Interviewer: The target is primosomal replication protein N from Betaproteobacteria: MDTNRLTLTGVVAELEALRYTPAGVPLVGLRIRHESQQIEAGAARRVNVEMAAVAIGEMAQRISALPSGSRISVEGFLARKSQQSYQIVLHICSLKTV

The starting minibinder is: MSSFERRLRRLEEELDGEAIRRFFDKLLELIREIKKNGAKPNTAEKFKSVYKEFADEFPGLSEEEQEERFMELLDIAQERFEEEQR

Here is the predicted structure of the unmutated complex.
């Protein structure tokens, strides 16, 4: 069984308008800004990253209601933005406000 | 030229460019309405209606291709809208 799970804590930096698929499923994209200090090969490293993320269905409705600048913790899986893109996005499966 | 502008032009060249522009404009307007007024009870139906028109315009594409091209165009419209907001 291959795993594909990413957890990330950060601030909602950009939040797209809610929109809908051909099947009527709600869809929203966002960018999550993350800053932390990590240990890599025994040394401290400061990390800054802005992660593209997407949510569908009920999660999209929850995400779309977040105030700009909300601090959140998310879990999900990585996938291409679309079959025609090499861009990677986090597909959010769970959300907590922190 | 931005990545989404290049993708839009490719769609216009591969398919009926006037139809692609028409659907792009419809999707962009729906996105603007949602940002301005929020999603309404019939918002999902509006997107489904535009998709039905899109699918009918391109009957030579398979259902999978119709959905894929529609989602690509929707993504392009969203990126265009985000550029407007900056």
């Amino acid at each position: 069984m291959d795993t594909n799970r990413l957890t990330l804590t950060g601030v909602v930096a950009e939040l797209e308008a809610l929109r809908y698929t051909p099947a009527g499923v709600p869809l929203v994209g966002l960018r999550i800004r993350h800053e932390s200090q990590q240990i890599e090969a025994g040394a401290a490293r400061r990390v800054n990253v802005e992660m593209a993320a997407v949510a569908i269905g009920e999660m999209a409705q929850r995400i779309s209601a977040l105030p700009s600048g909300s601090r959140i913790s998310v879990e999900g899986f990585l996938a291409r933005k679309s079959q025609q893109s090499y861009q990677i996005v986090l597909h959010i499966c769970s959300l907590k406000t922190v | 030229m931005s990545s989404f502008e290049r993708r839009l032009r490719r769609l216009e060249e591969e398919l009926d460019g006037e139809a692609i522009r028409r659907f792009f404009d419809k999707l962009l307007e729906l996105i603007r309405e949602i940002k301005k007024n929020g999603a309404k009870p019939n918002t999902a139906e509006k997107f489904k209606s535009v998709y039905k028109e899109f699918a009918d315009e391109f009957p030579g594409l398979s259902e999978e291709e119709q959905e894929e091209r529609f989602m690509e165009l929707l993504d392009i419209a969203q990126e265009r809208f985000e550029e407007e907001q900056r």

Designer: Every structure and every change in binding discussed here is predicted, not measured.

Interviewer: What happens with F47Y, in binder helix 3?

Designer: It comes out behind in the prediction, so Phe47 stays. Both rings rest against the target's Arg19 and Tyr20, and binder Ile34 even gains contact with Tyr20. The contacts don't explain the loss, though the added hydroxyl may be awkward to bury.

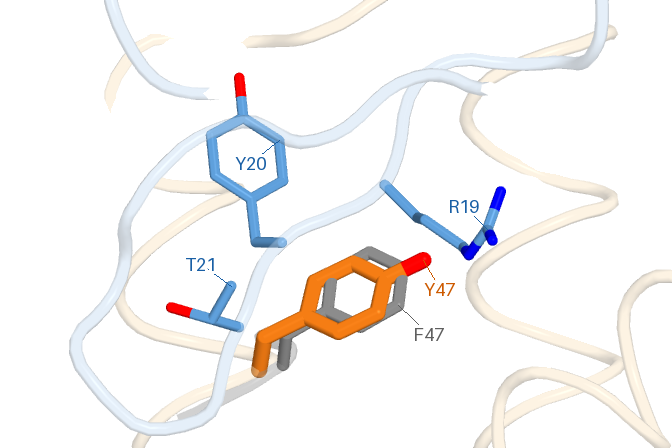
F47Y beside target Arg19, Tyr20 and Thr21, with the old side chain gray, the new one orange and target residues blue. Each close-up shows one of several predicted models, with close polar atoms joined by dashes; a bond that most other predictions lack is treated as absent in the text.

Interviewer: And D75N, in helix 4?

Designer: Computed binding goes down sharply, and no reliable complex emerges. Asp75 only grazes the target's Arg19 and Lys81, but both are positive, so its negative charge may matter more than that light contact suggests.

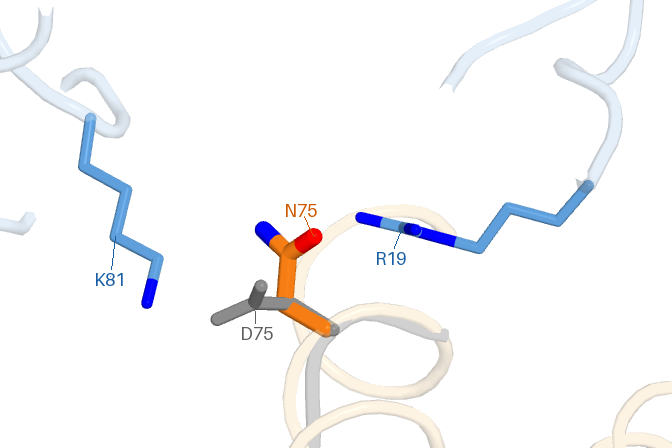
D75N laid onto the parent's pose, near target Arg19 and Lys81.

Interviewer: What about R86K, at the binder's tail?

Designer: The prediction is essentially level, and Arg86 stays. Neither side chain has a lasting contact with the target. The salt bridge from binder Glu79 to target Lys81 disappears, with no evident cost.

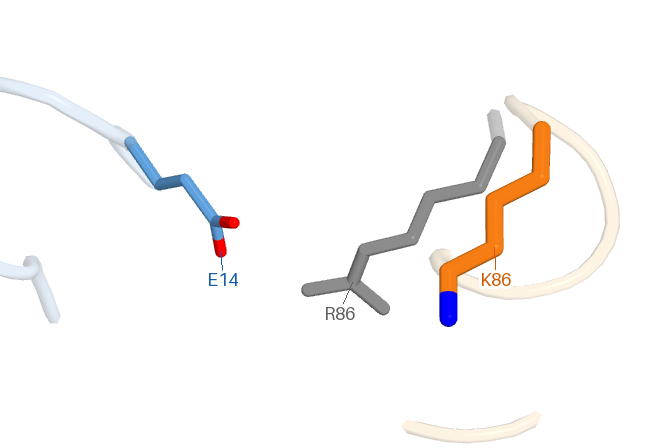
R86K with target Glu14.

Interviewer: How does K48F, in helix 3, fare?

Designer: It comes out far behind in the prediction. Lys48 lies against the target's Ala23 and Gly24, whereas the mutant has no dependable placement. A rigid ring may fit poorly so close to the target backbone.

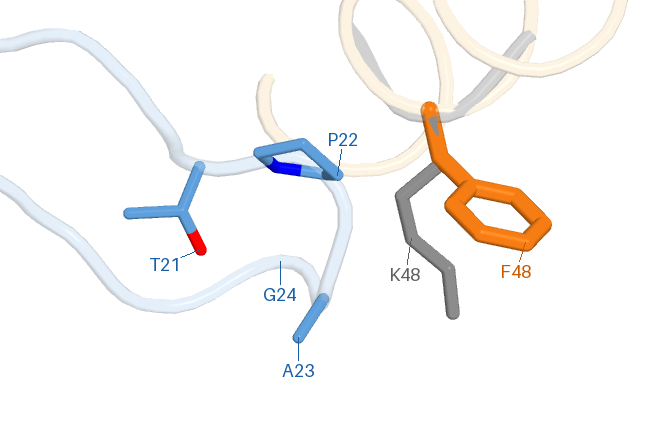
K48F laid onto the parent's pose, beside target Thr21, Pro22, Ala23 and Gly24.

Interviewer: What does I31Y do in helix 2?

Designer: Computed binding goes down. Ile31 just brushes the target's Ala17. The larger tyrosine reaches target Arg19, but binder Leu74 loses its contact there, so the new ring may displace a more useful partner.

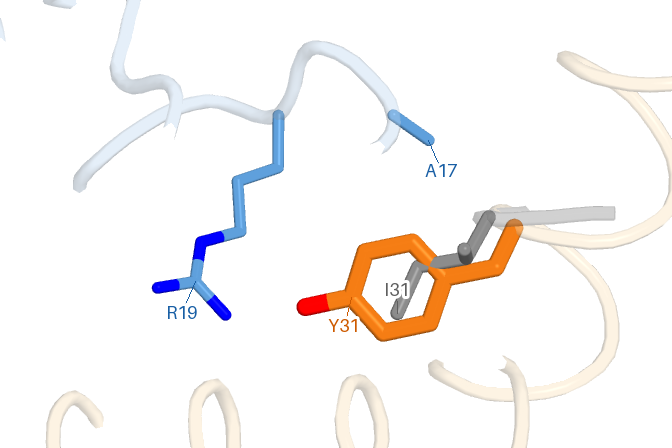
I31Y with target Ala17 and Arg19.

Interviewer: And K48H?

Designer: This trial ends far behind in the prediction. Lysine's contacts with target Ala23 and Gly24 give way to an uncertain binding arrangement. Histidine is smaller and more polar than phenylalanine, so the flat ring they share is a plausible culprit.

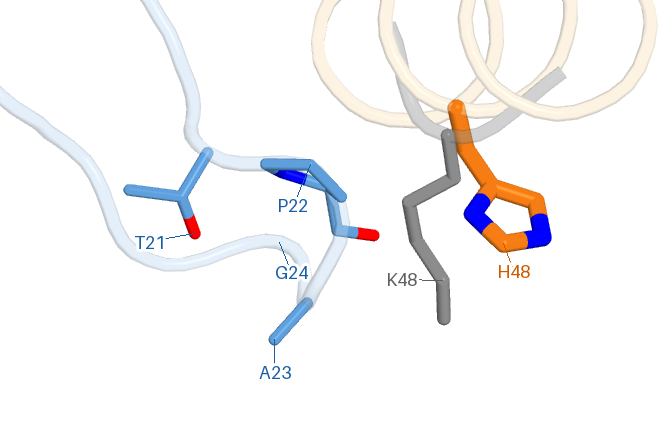
K48H beside target Thr21, Pro22, Ala23 and Gly24.

Interviewer: What comes of L74A, in helix 4?

Designer: Computed binding drops steeply, leaving no trustworthy model of the complex. Leu74 presses against the target's Arg19, whose long side chain offers a hydrocarbon surface as well as a charge. Alanine is probably too short to cover it.

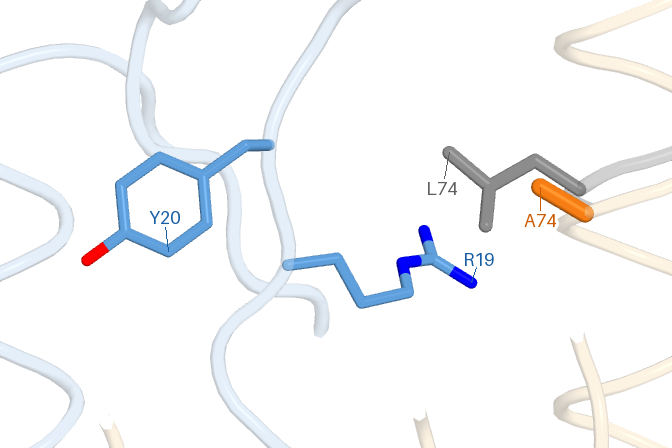
L74A with target Arg19 and Tyr20.

Interviewer: How about D75Q?

Designer: It falls far behind in the prediction, with no convincing placement on the target. Two neutral amides of different lengths give the same result, which suggests that aspartate's charge near target Arg19 and Lys81 is what counts. The parent sequence is still the starting design.

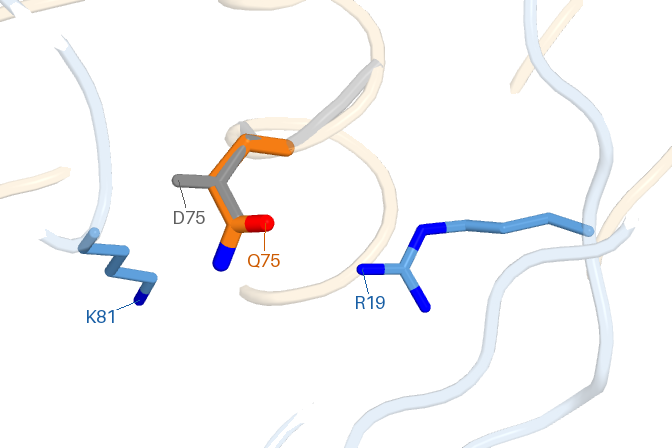
D75Q laid onto the parent's pose, near target Arg19 and Lys81.

Interviewer: What happens with E82K, toward the end of helix 4?

Designer: Computed binding goes up, and the mutation joins the parent sequence. Glu82 puts a negative charge close to the target's Glu14 and Glu16, while lysine forms a salt bridge with Glu16. Turning repulsion into attraction likely explains the gain, even though binder Lys48 loses touch with target Ala23.

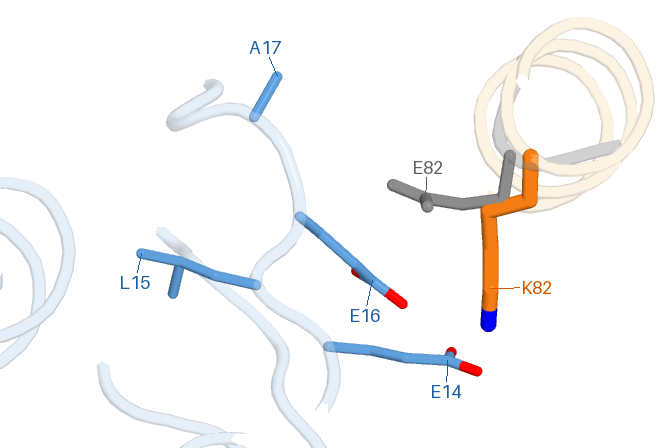
E82K beside target Glu14, Leu15, Glu16 and Ala17.

Interviewer: And A44K, in helix 3?

Designer: It comes out ahead in the prediction and is carried forward with E82K. Alanine touches only the target's Tyr20, while lysine lies along that ring and extends to Gly24. Elsewhere, binder Gln78 gains a hydrogen bond to target Arg19, and binder Ile34 leaves target Leu18. The longer reach may help, though these shifts could contribute too.

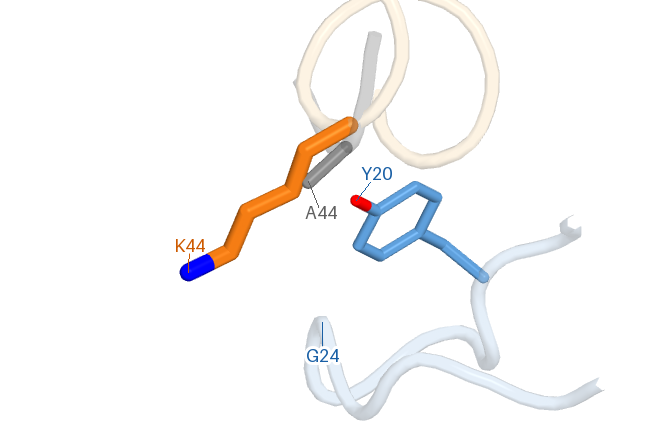
A44K with target Tyr20 and Gly24.

Interviewer: What does F47Q do to that parent sequence?

Designer: Computed binding goes down. Glutamine still touches target Tyr20 and hydrogen-bonds to its backbone, but gives up phenylalanine's contact with Arg19. Binder Lys44 and Gln78 also gain bonds to the target backbone. However, Gln78 loses its bond to Arg19, and binder Thr43 and Phe70 part from target Tyr20 and Pro22, respectively. The new hydrogen bonds apparently cannot make up for what is lost.

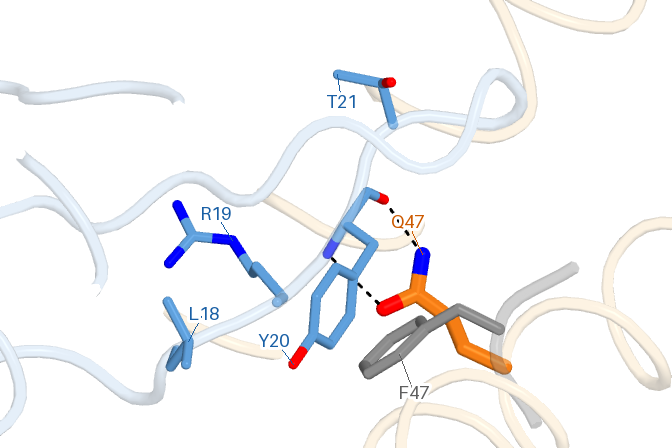
F47Q beside target Leu18, Arg19, Tyr20 and Thr21.

Interviewer: How does K35I, in helix 2, turn out?

Designer: The prediction puts it behind. In the current parent sequence, Lys35 rests on target Ala17 and hydrogen-bonds to the backbone of Leu15. Isoleucine keeps the Ala17 contact, but its side chain cannot donate that bond, which probably matters. Binder Gln78 also stops leaning on target Arg19.

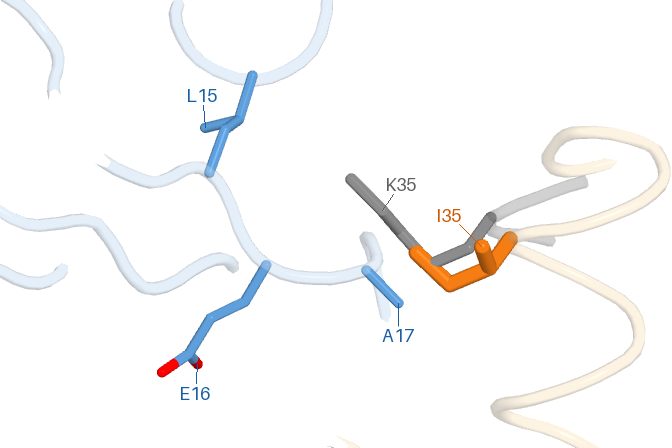
K35I with target Leu15, Glu16 and Ala17.

Interviewer: What about K44L?

Designer: Computed binding falls a long way. Leucine touches the same target residues as lysine, Tyr20 and Gly24, so the contacts offer no explanation. Lysine's charge or unbranched shape may be important.

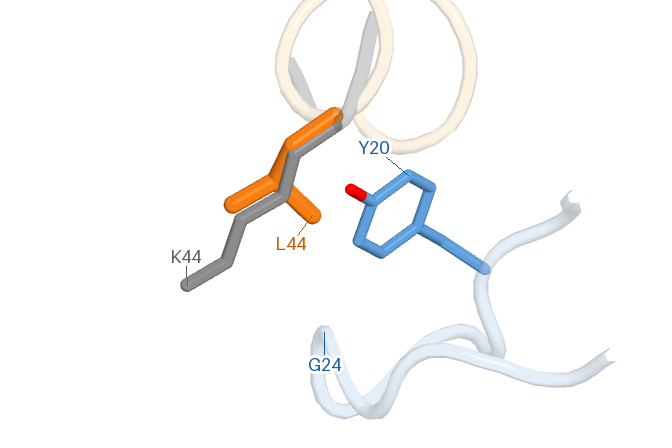
K44L with target Tyr20 and Gly24.

Interviewer: And M71S, in helix 4?

Designer: It comes out behind in the prediction. Met71 covers the target's Thr21 and Pro22, while the small, polar serine scarcely reaches Pro22. Binder Lys35 also loses contact with target Ala17, and binder Gln78 loses its hydrogen bond to target Arg19. Less nonpolar coverage may loosen the wider interface.

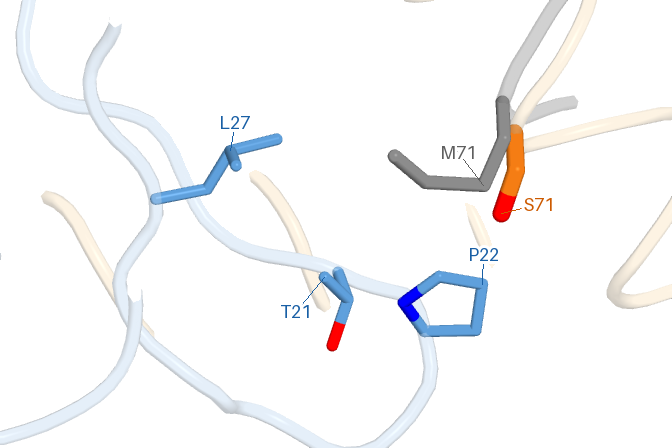
M71S near target Thr21, Pro22 and Leu27.

Interviewer: What is the result for F47A?

Designer: Computed binding goes down heavily. Alanine keeps a contact with target Tyr20 but not Arg19. Helix 2 changes its contacts too: Ile34 trades target Ala17 for Leu18, and Lys35 lets go of both Leu15 and Ala17. Taken with the tyrosine and glutamine trials, this suggests that the position needs both phenylalanine's bulk and its nonpolar character.

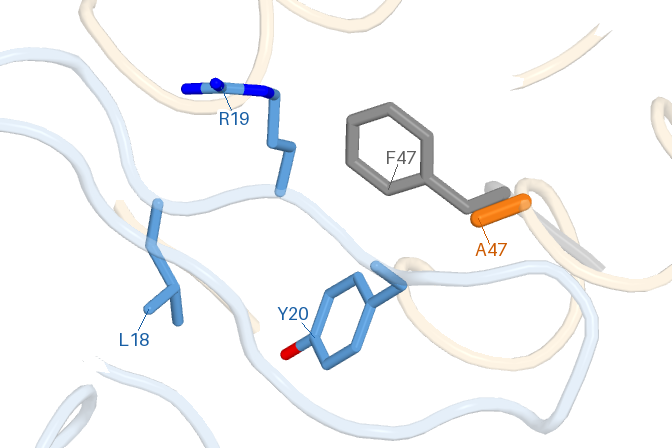
F47A beside target Leu18, Arg19 and Tyr20.

Interviewer: How do T43D and K48L fare together in helix 3?

Designer: The pair comes out ahead in the prediction, and both enter the parent sequence. Thr43 rests on target Tyr20, which aspartate only skims. At position 48, lysine's contact with target Gly24 is replaced by leucine's with Pro22. A nonpolar side chain plausibly suits proline's ring, and leucine may fit where aromatic rings do not. Neither mutation is tried alone, though, so neither can be given the credit.

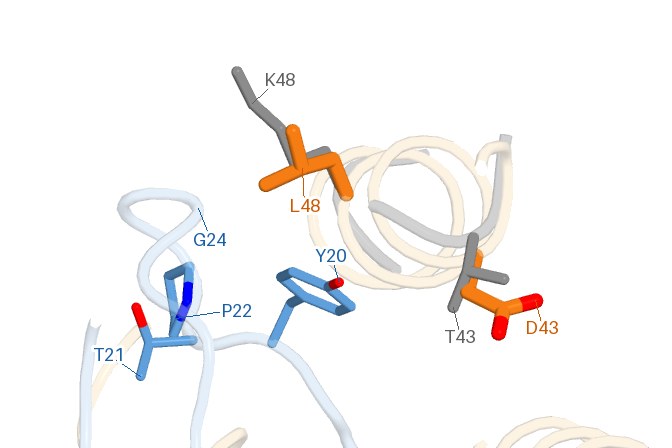
T43D and K48L with target Tyr20, Thr21, Pro22 and Gly24.

Interviewer: And K44R?

Designer: Computed binding holds about steady, so Lys44 stays. Arginine keeps the contact with target Tyr20 and hydrogen-bonds to the backbone of Gly24, which binder Leu48 now touches as well. Lysine and arginine both outdo the nonpolar options, which points toward a long, positive side chain here.

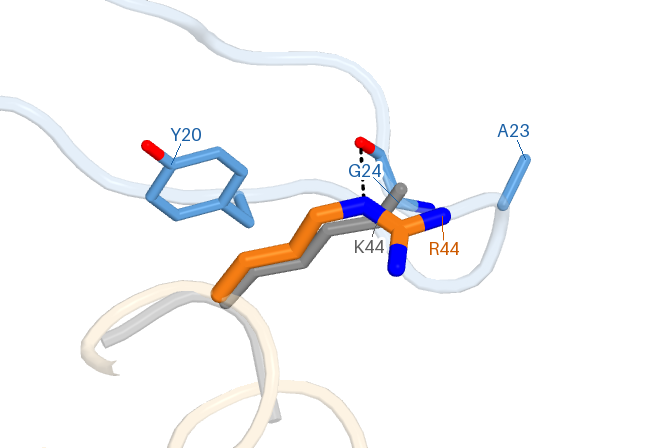
K44R with target Tyr20, Ala23 and Gly24.

Interviewer: Which design is best overall?

Designer: The one carrying T43D, A44K, K48L and E82K. It comes out far ahead of the start in the prediction, and its interface is modelled with confidence: MSSFERRLRRLEEELDGEAIRRFFDKLLELIREIKKNGAKPNDKEKFLSVYKEFADEFPGLSEEEQEERFMELLDIAQERFKEEQR

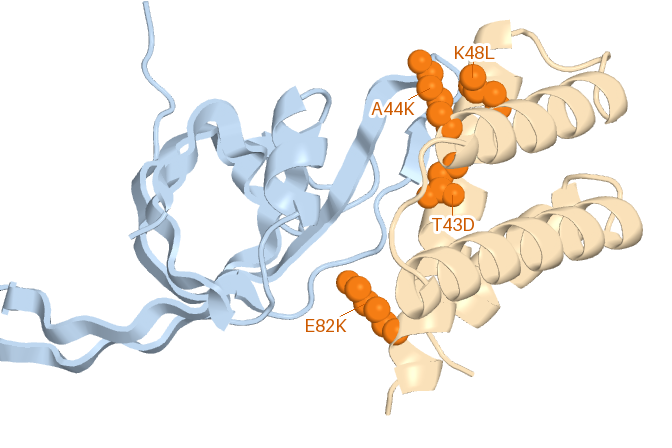
The whole final complex, with the target pale blue, the binder pale orange and side chains that differ from the start as orange spheres.

Interviewer: What does this target want from a binder?

Designer: The predictions favor close nonpolar coverage of the target's strand from Arg19 to Thr21 and the adjoining Pro22. On the binder, Phe47 spans Arg19 and Tyr20, Leu74 supports Arg19, and Met71 covers Thr21 and Pro22. Binder Leu48, Tyr51 and Phe70 also gather around that proline, although their individual contributions are untested.

Around this core, the predictions favor well-placed charges on the binder: Lys82 facing target Glu16, Asp75 near target Arg19 and Lys81, lysine or arginine at 44 along target Tyr20, and Lys35 reaching the backbone of target Leu15.

They argue against shrinking binder positions 47, 71 or 74, adding polarity at 47, putting aromatic rings at 31 or 48, removing the charge at 35, 44 or 75, and placing an acid at 82 beside the target's glutamates.